# Fitting a minibinder to a helical face of an archaeal ATP-binding protein

The binder covers a largely helical surface on its target, an ATP-binding protein from Archaea. There a tyrosine, a leucine and a methionine form a nonpolar patch bordered by lysines, whose long side chains offer both hydrocarbon for packing and a positive charge for pairing.

Target sequence: MKIIFIRGLPGTGKTAVAEILKTKLPNSELISVDNFKLKSMSKGKDFKTAKNFAYNETLKKLYKFNLMKKDYCIVEELICEEEFLKKLYEFINKTNADHYWFRVMRKLKDLLEVESKRDRKIKNTVEDFNKLKEDTEALKIQGEYLIKNDDLDLTANKILNFLR

Starting binder, 77 residues: MDFDIDESLYSEEELEVLRALRDALREGGDDDKLVEKVREGFKEGRYSPRFREKFFEIAESSEELDDKFFEVAKDLA

This is the structural model for those sequences.
């Protein structure tokens, strides 16, 4: 199985890029880690508990997709925590899965515009985005390819070309 | 949880597993025999791609079964 990790801040378009890749890759699955976070918080759990739940559910799906003999798995999330990265590499090492790291980026102005249009009561501030950026950049991932996402299809095609 | 099994889509062995999984969801009890049968079938590559998707779809409806078959997936990794 080949694993395509797409990380980036909220509003970078990482989810939309991941969805395009799923439509183009045969025998593929998509894990949107934030969906598990939202499910846990909708049941009244705090954000830390929701993150731990989401990370465990992501690993469960990775093991299941490996047993199902899926050819590709796309994992999209912020991925700024060393503990989660360690667990992902434990999976990779156990299964000998091929893996690729991409970081999707956009200008802060564009991220704030996307955030202003969200149907949510609690929105990321400039300070929140700056903290998330610092945490993301502090976590060094060897071989991570950086992409400025100005066009969804172009970004998806760059990722596909990287896979060969 | 109630689910439809289209018997025309699966082998006899696959149908035995899906029926046993349905029974485990409805009645509960000791699933050790089911877990070991499924472990062997996955290990030996006897299950079709369609069966694998249906199997995990159904198993995920029970936290207990989901955890047991996650451990199978880890062990066979």
């Amino acid at each position: 199985m080949k694993i395509i990790f797409i990380r980036g801040l909220p509003g970078t378009g990482k989810t939309a890029v991941a969805e395009i890749l799923k439509t183009k890759l045969p025998n593929s699955e998509l894990i949107s880690v934030d969906n598990f976070k939202l499910k846990s918080m909708s049941k009244g759990k705090d954000f830390k508990t929701a993150k731990n739940f989401a990370y465990n559910e992501t690993l469960k799906k990775l093991y299941k997709f490996n047993l199902m003999k899926k050819d590709y798995c796309i994992v999209e999330e912020l991925i700024c925590e060393e503990e989660f990265l360690k667990k992902l590499y434990e999976f990779i090492n156990k299964t000998n899965a091929d893996h690729y790291w991409f970081r999707v980026m956009r200008k802060l102005k564009d991220l704030l515009e996307v955030e202003s249009k969200r149907d949510r009561k609690i929105k990321n501030t400039v300070e929140d985005f700056n903290k998330l950026k610092e945490d993301t950049e502090a976590l060094k991932i060897q071989g991570e390819y950086l992409i400025k996402n100005d066009d969804l299809d172009l970004t998806a095609n760059k990722i596909l070309n990287f896979l060969r | 949880m109630d689910f439809d099994i289209d018997e025309s889509l699966y082998s006899e062995e696959e149908l035995e597993v899906l029926r046993a999984l349905r029974d485990a969801l409805r009645e509960g009890g000791d699933d050790d025999k089911l877990v070991e049968k499924v472990r062997e079938g996955f290990k030996e590559g006897r299950y079709s791609p369609r069966f694998r998707e249906k199997f995990f779809e159904i198993a995920e409806s029970s936290e207990e079964l989901d955890d047991k078959f996650f451990e199978v997936a880890k062990d066979l990794a």

All structures and binding changes described here are computational predictions, not experimental observations. Each candidate is made from the best design so far, called the reference, and compared with it.

## The binder face over the target's Y63, L67 and M68

The first candidate replaces A with E at position 73, in binder helix 4, where the alanine rests against the target's Y63 and L67. Predicted affinity is greatly diminished versus the reference, and the replacement is dropped. The glutamate touches the same residues plus the target's K64, while binder R52 loses a hydrogen bond to the target backbone. The likely cost is holding a larger, charged group against a nonpolar surface, away from water.

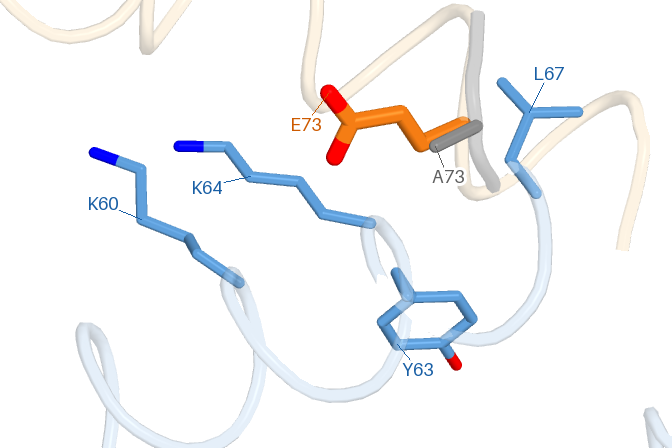
A to E at position 73 beside target Y63, K64 and L67, with the old side chain gray, the new one orange and target residues blue. Each close-up shows one of several predicted models, with close polar atoms joined by dashes; some don't hold up in repeat predictions, and the text doesn't count them.

The next candidate combines F to W at position 56, E to S at position 60 and D to H at position 67. Binder F56 lies across the target's K64, L67 and M68, while the two acids form salt bridges with its K64 and K60, respectively. The set registers as a large predicted regression and is discarded. No reliable bound arrangement emerges, so contacts cannot explain the result, though removing two charge pairs while enlarging a ring is plausibly costly.

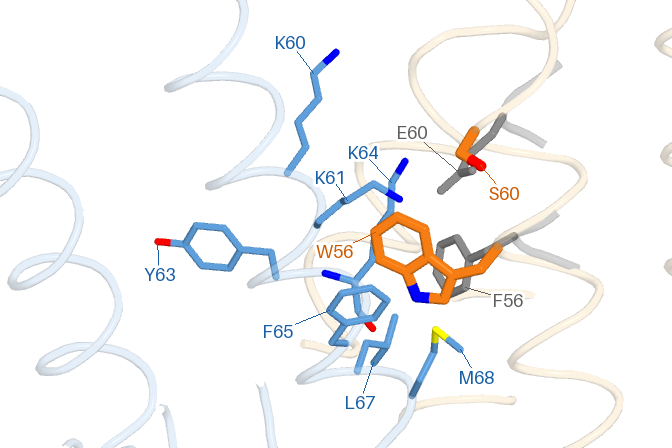
F to W at position 56 and E to S at position 60, overlaid on the reference pose near target K64, L67 and M68.

Another candidate makes F to L at position 42, E to R at position 53 and F to L at position 70. In the reference, F42 meets target L67, E53 touches target M68 and pairs with target K70, and F70 covers target K60 and Y63. In this model, the replacements appear to leave the binder far worse at binding, and none is kept. Its placement is uncertain. Turning an acid into a base beside a lysine may contribute, but that replacement is not isolated.

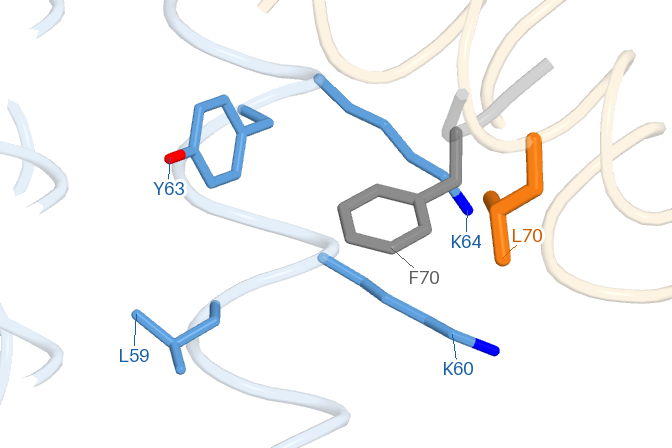
F to L at position 70, superimposed on the reference pose beside target K60 and Y63.

F to M at position 56 comes with K to R at position 74 and A to K at position 77. Binder F56 sits on the nonpolar patch; K74 and A77 both touch the target's Y63 and K94, with K74 reaching K94 through a backbone hydrogen bond. The computed verdict is much worsened binding, and the reference stands. The model finds no dependable pose, leaving the responsible replacement unknown.

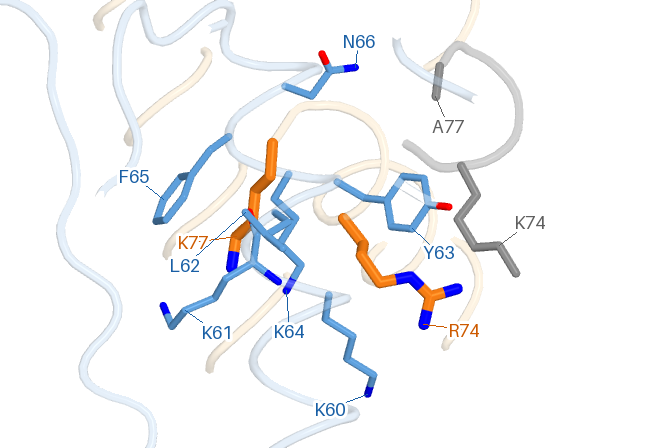
A to K at position 77 and K to R at position 74, laid onto the reference pose near target Y63 and N66.

A further candidate carries F to Y at position 56, E to Y at position 60 and A to F at position 73. The original residues supply, in order, packing against target K64, L67 and M68, a salt bridge to K64, and packing against Y63 and L67. Expected affinity falls far below that of the reference, which is retained. The complex cannot be placed with confidence; three enlarged side chains may be more than this face can accommodate.

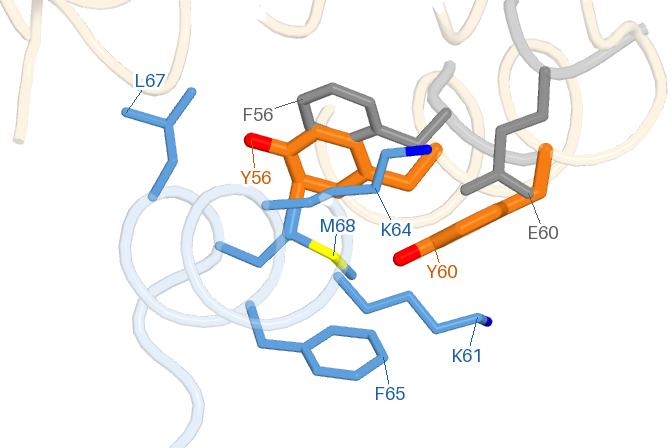
F to Y at position 56 and E to Y at position 60, with target K61, K64, L67 and M68.

## Helix 4 and the binder's tail

K to R at position 74 is now made alone, where the lysine leans on target Y63 and has a backbone hydrogen bond with target K94. The prediction shows essentially no change, so lysine stays. Arginine makes the same contacts, probably because it too has a long stem, and the backbone bond need not depend on the side chain's tip.

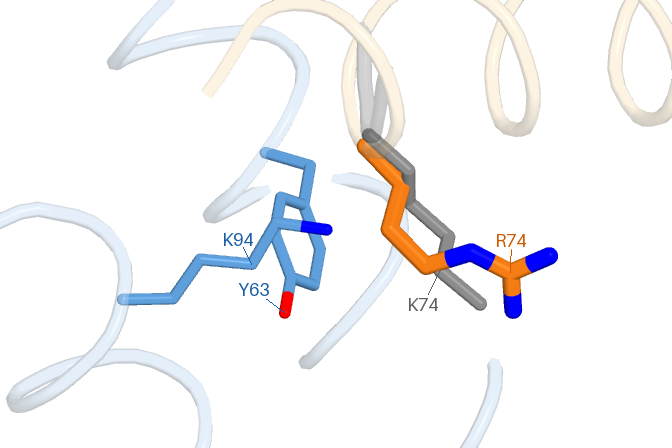
K to R at position 74, next to target Y63 and K94.

The following candidate joins D to G at position 67, F to W at position 70 and A to G at position 77. Binder D67 pairs with target K60, F70 covers target K60 and Y63, and A77 nestles against target Y63 and K94. As modelled, the binder appears much poorer at binding, and the set is rejected. Tryptophan keeps the old ring's partners, but G67 has no lasting contact, G77 only grazes the target, and R52 loses its hydrogen bond. The missing salt bridge, thinner packing and glycine's flexibility could all contribute.

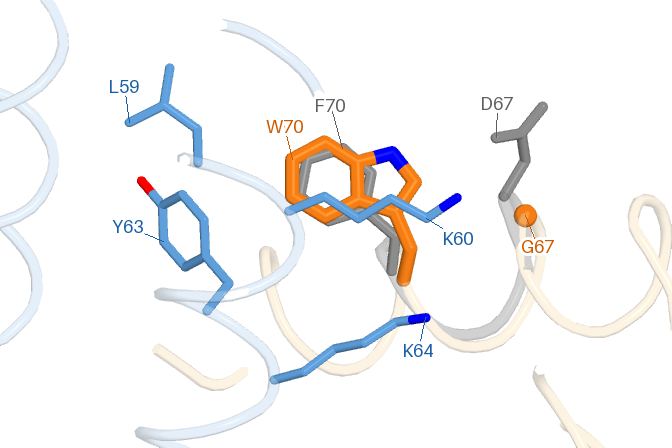
F to W at position 70 and D to G at position 67, with target K60, Y63 and K64.

## From the target's M68 to its K60 and K64

In helix 3, a candidate makes R to M at position 52. The arginine lies against the target's M68 and donates a hydrogen bond to its backbone. The predicted verdict is improved binding, and this candidate becomes the reference. M52 keeps the packing without the hydrogen bond. A flexible nonpolar chain probably suits the neighboring methionine better than a charged group that must shed water to approach it.

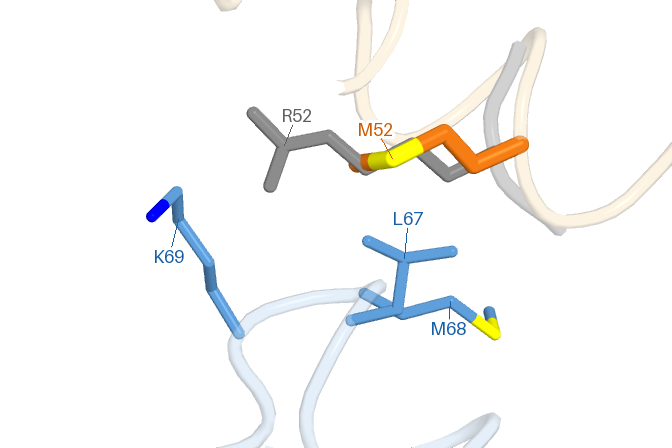
R to M at position 52, beside target L67, M68 and K69.

With M52 in place, the next candidate adds E to D at position 60, D to N at position 66 and F to A at position 70. Binder E60 pairs with target K64, D66 pairs with target K60, and F70 rests on target K60 and Y63. Computed affinity improves over the reference, and all three replacements are carried forward.

D60 preserves its salt bridge, while N66 hydrogen-bonds to the target's E57 and K64, including a backbone bond with K64. A70 touches only target K60, and A73 gains contact with target K64. Meanwhile, binder D67 approaches the like-charged E57, and K74 loses its backbone bond. A neutral amide may suit the mixed charges here, and smaller side chains may let the helices settle closer, but the gain belongs to the set as a whole.

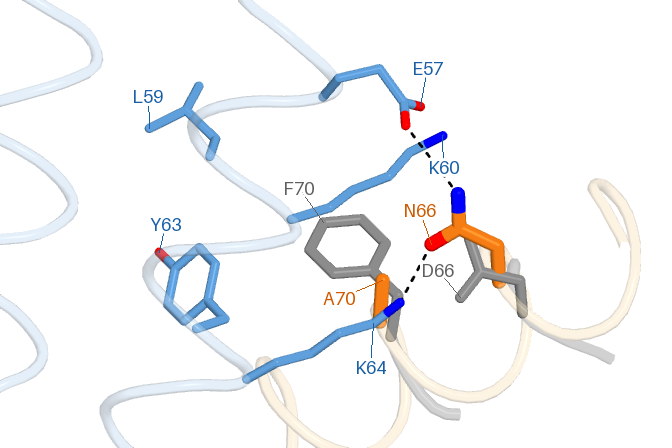
D to N at position 66 and F to A at position 70, among target E57, K60, Y63 and K64.

## The binder's periphery and the contacts around target K64

The next replacements are E to P at position 7, K to L at position 54 and K to E at position 74. Of the old residues, only K74 has a steady partner, the target's Y63. Modelled binding is about level with the reference, and the set is not adopted. P7 and L54 stay out of the interface, while E74 keeps the packing and restores the backbone bond with target K94. Charge at position 74 seems to matter little.

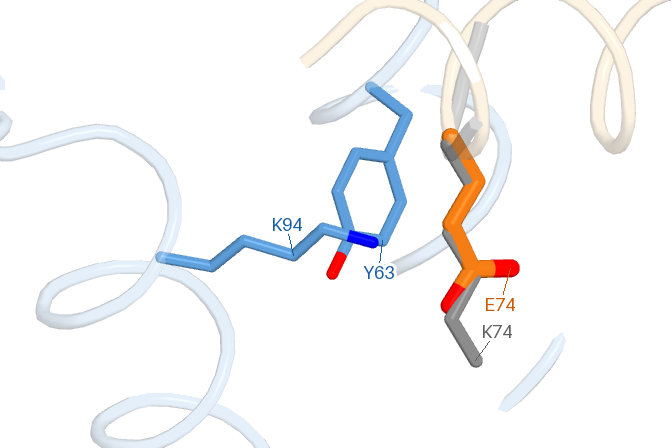
K to E at position 74, shown with target Y63 and K94.

Another candidate makes D to A at position 60, where the aspartate forms a salt bridge with target K64. In this model, the replacement appears to leave the binder far weaker, so aspartate remains. Alanine makes no stable contact, and binder N66 loses both its hydrogen bond to target E57 and its backbone bond with K64, although binder K74 regains its bond with target K94. The acid probably both attracts K64 and holds the region in a geometry that N66 can use.

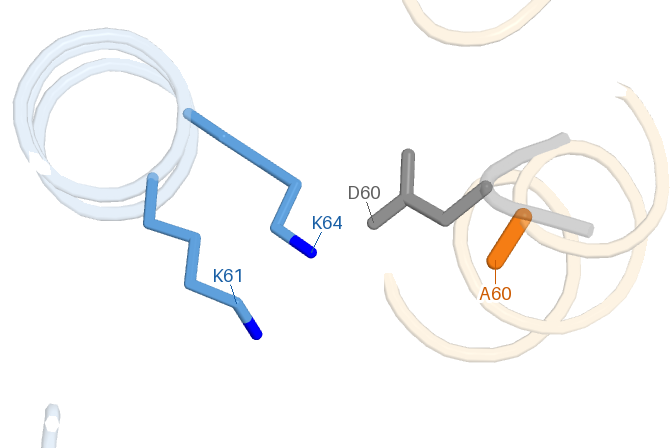
D to A at position 60, near target K61 and K64.

K to E at position 74 is then made by itself, again replacing the lysine that rests on target Y63. Predicted binding holds steady, and the reference is unchanged. Glutamate packs against the tyrosine and recovers the backbone bond with target K94, to no evident benefit. Since lysine, arginine and glutamate fare alike, the contact probably relies on the hydrocarbon stem they share.

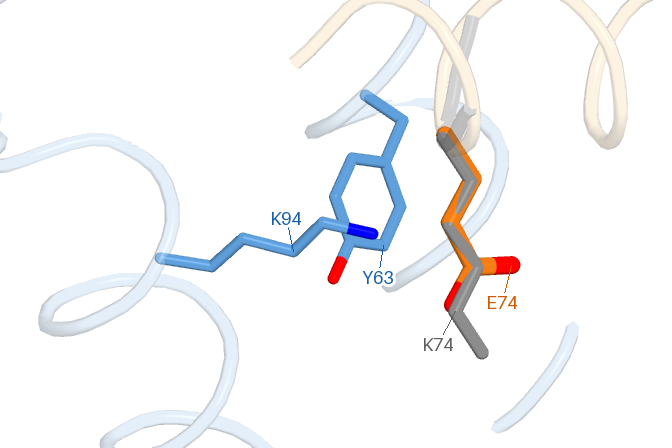
K to E at position 74, alongside target Y63 and K94.

In a binder loop, G to E at position 45 replaces a residue with no persistent target contact. Expected affinity is roughly retained, and glycine is kept. The glutamate just brushes the target's K69, presumably too loosely for the opposite charges to add much.

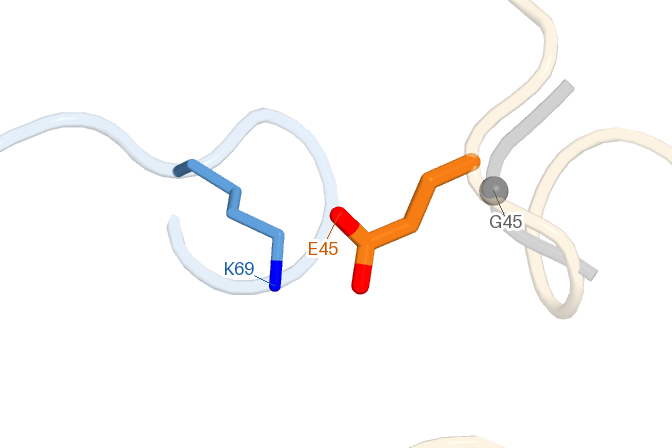
G to E at position 45, with target K69.

A candidate now combines F to Y at position 56, E to Y at position 63 and L to W at position 76. Binder F56 lies on target K64 and M68, E63 skims target K43, and L76 meets target L67. The computed result is a steep regression, and the set is left behind. Y56 keeps the same partners, W76 adds the target's N66, and the binder's new Y63 lightly touches target K39. The binder's own N66, however, loses its hydrogen bonds with target E57 and K64. Added bulk may shift the binder out of register, though no single replacement can be blamed.

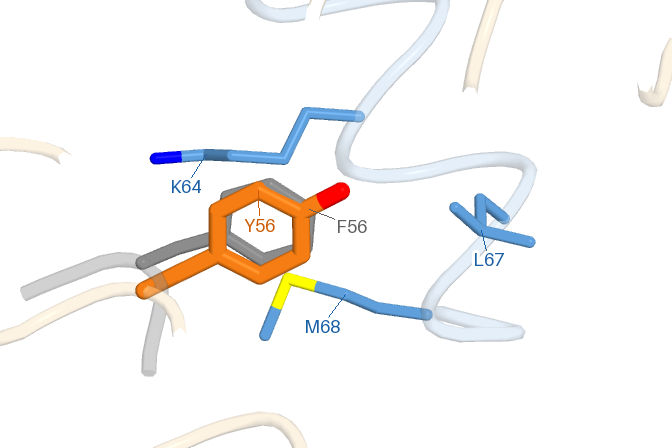
F to Y at position 56, beside target K64, L67 and M68.

N to L at position 66 replaces the binder amide that hydrogen-bonds to target E57 and K64. The model suggests a poorer binder, and asparagine stays. Leucine scarcely reaches K64, and contacts shift elsewhere: binder M52 and F56 gain target L67 and binder E63 pairs with target K39, while binder E53, A73 and L76 each lose some packing. Leucine's side chain cannot form hydrogen bonds, and the new contacts apparently fail to compensate.

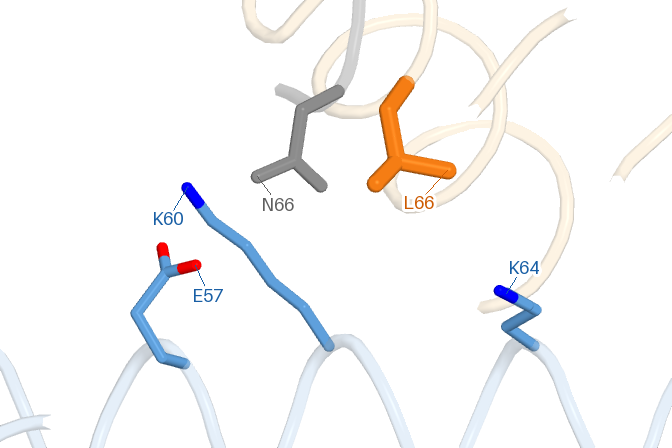
N to L at position 66, with target E57, K60 and K64.

R to E at position 50 reverses the charge of a helix 3 residue that has no regular contact with the target. The modelled verdict is about the same binding, so arginine is retained. E50 also finds no partner, and binder E53 comes near the like-charged target E29 without apparent penalty. Position 50 probably lies too far outside the interface to matter.

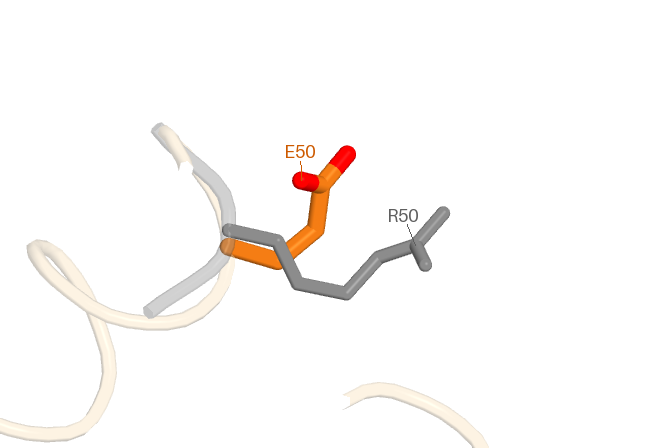
R to E at position 50, with no target residue close enough to be drawn.

## The interface as a whole

The best design carries R to M at position 52, E to D at position 60, D to N at position 66 and F to A at position 70. It is predicted to bind far better than the starting design, with a confidently modelled interface.

Final binder: MDFDIDESLYSEEELEVLRALRDALREGGDDDKLVEKVREGFKEGRYSPRFMEKFFEIADSSEELNDKFAEVAKDLA

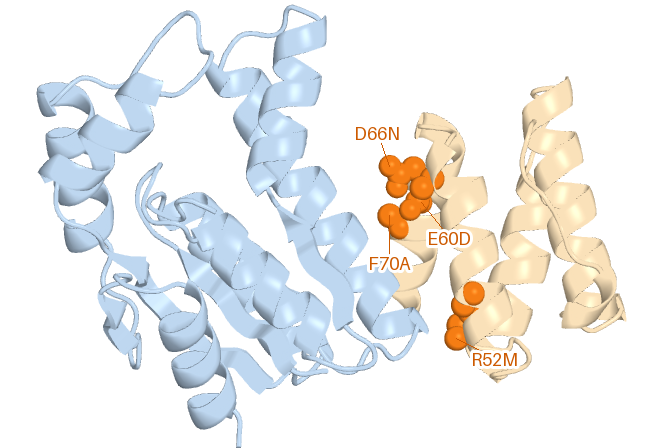
The whole final complex, with the target pale blue, the binder pale orange and side chains that differ from the start as orange spheres.

The predictions favor close, largely nonpolar cover for the target's Y63, L67 and M68. Binder F42, M52, F56, A73, L76 and A77 provide it, with methionine preferred to arginine at position 52. Alanine suffices at position 70, at least alongside D60 and N66.

Around that patch, they favor an acid at binder position 60 for the target's K64 and a neutral hydrogen-bonding amide at position 66 for its E57 and K64. Single replacements support both choices. Binder E53 and D67 also pair with target K70 and K60, though neither is tested alone. Position 74 accepts long side chains of either charge, and the replacements tried at positions 7, 45, 50 and 54 make little difference.

The predictions disfavor glutamate at position 73 and nonpolar substitutes for the polar groups at positions 60 and 66. They also advise caution with larger aromatic rings on this face, since every combination containing one is computed to bind far worse.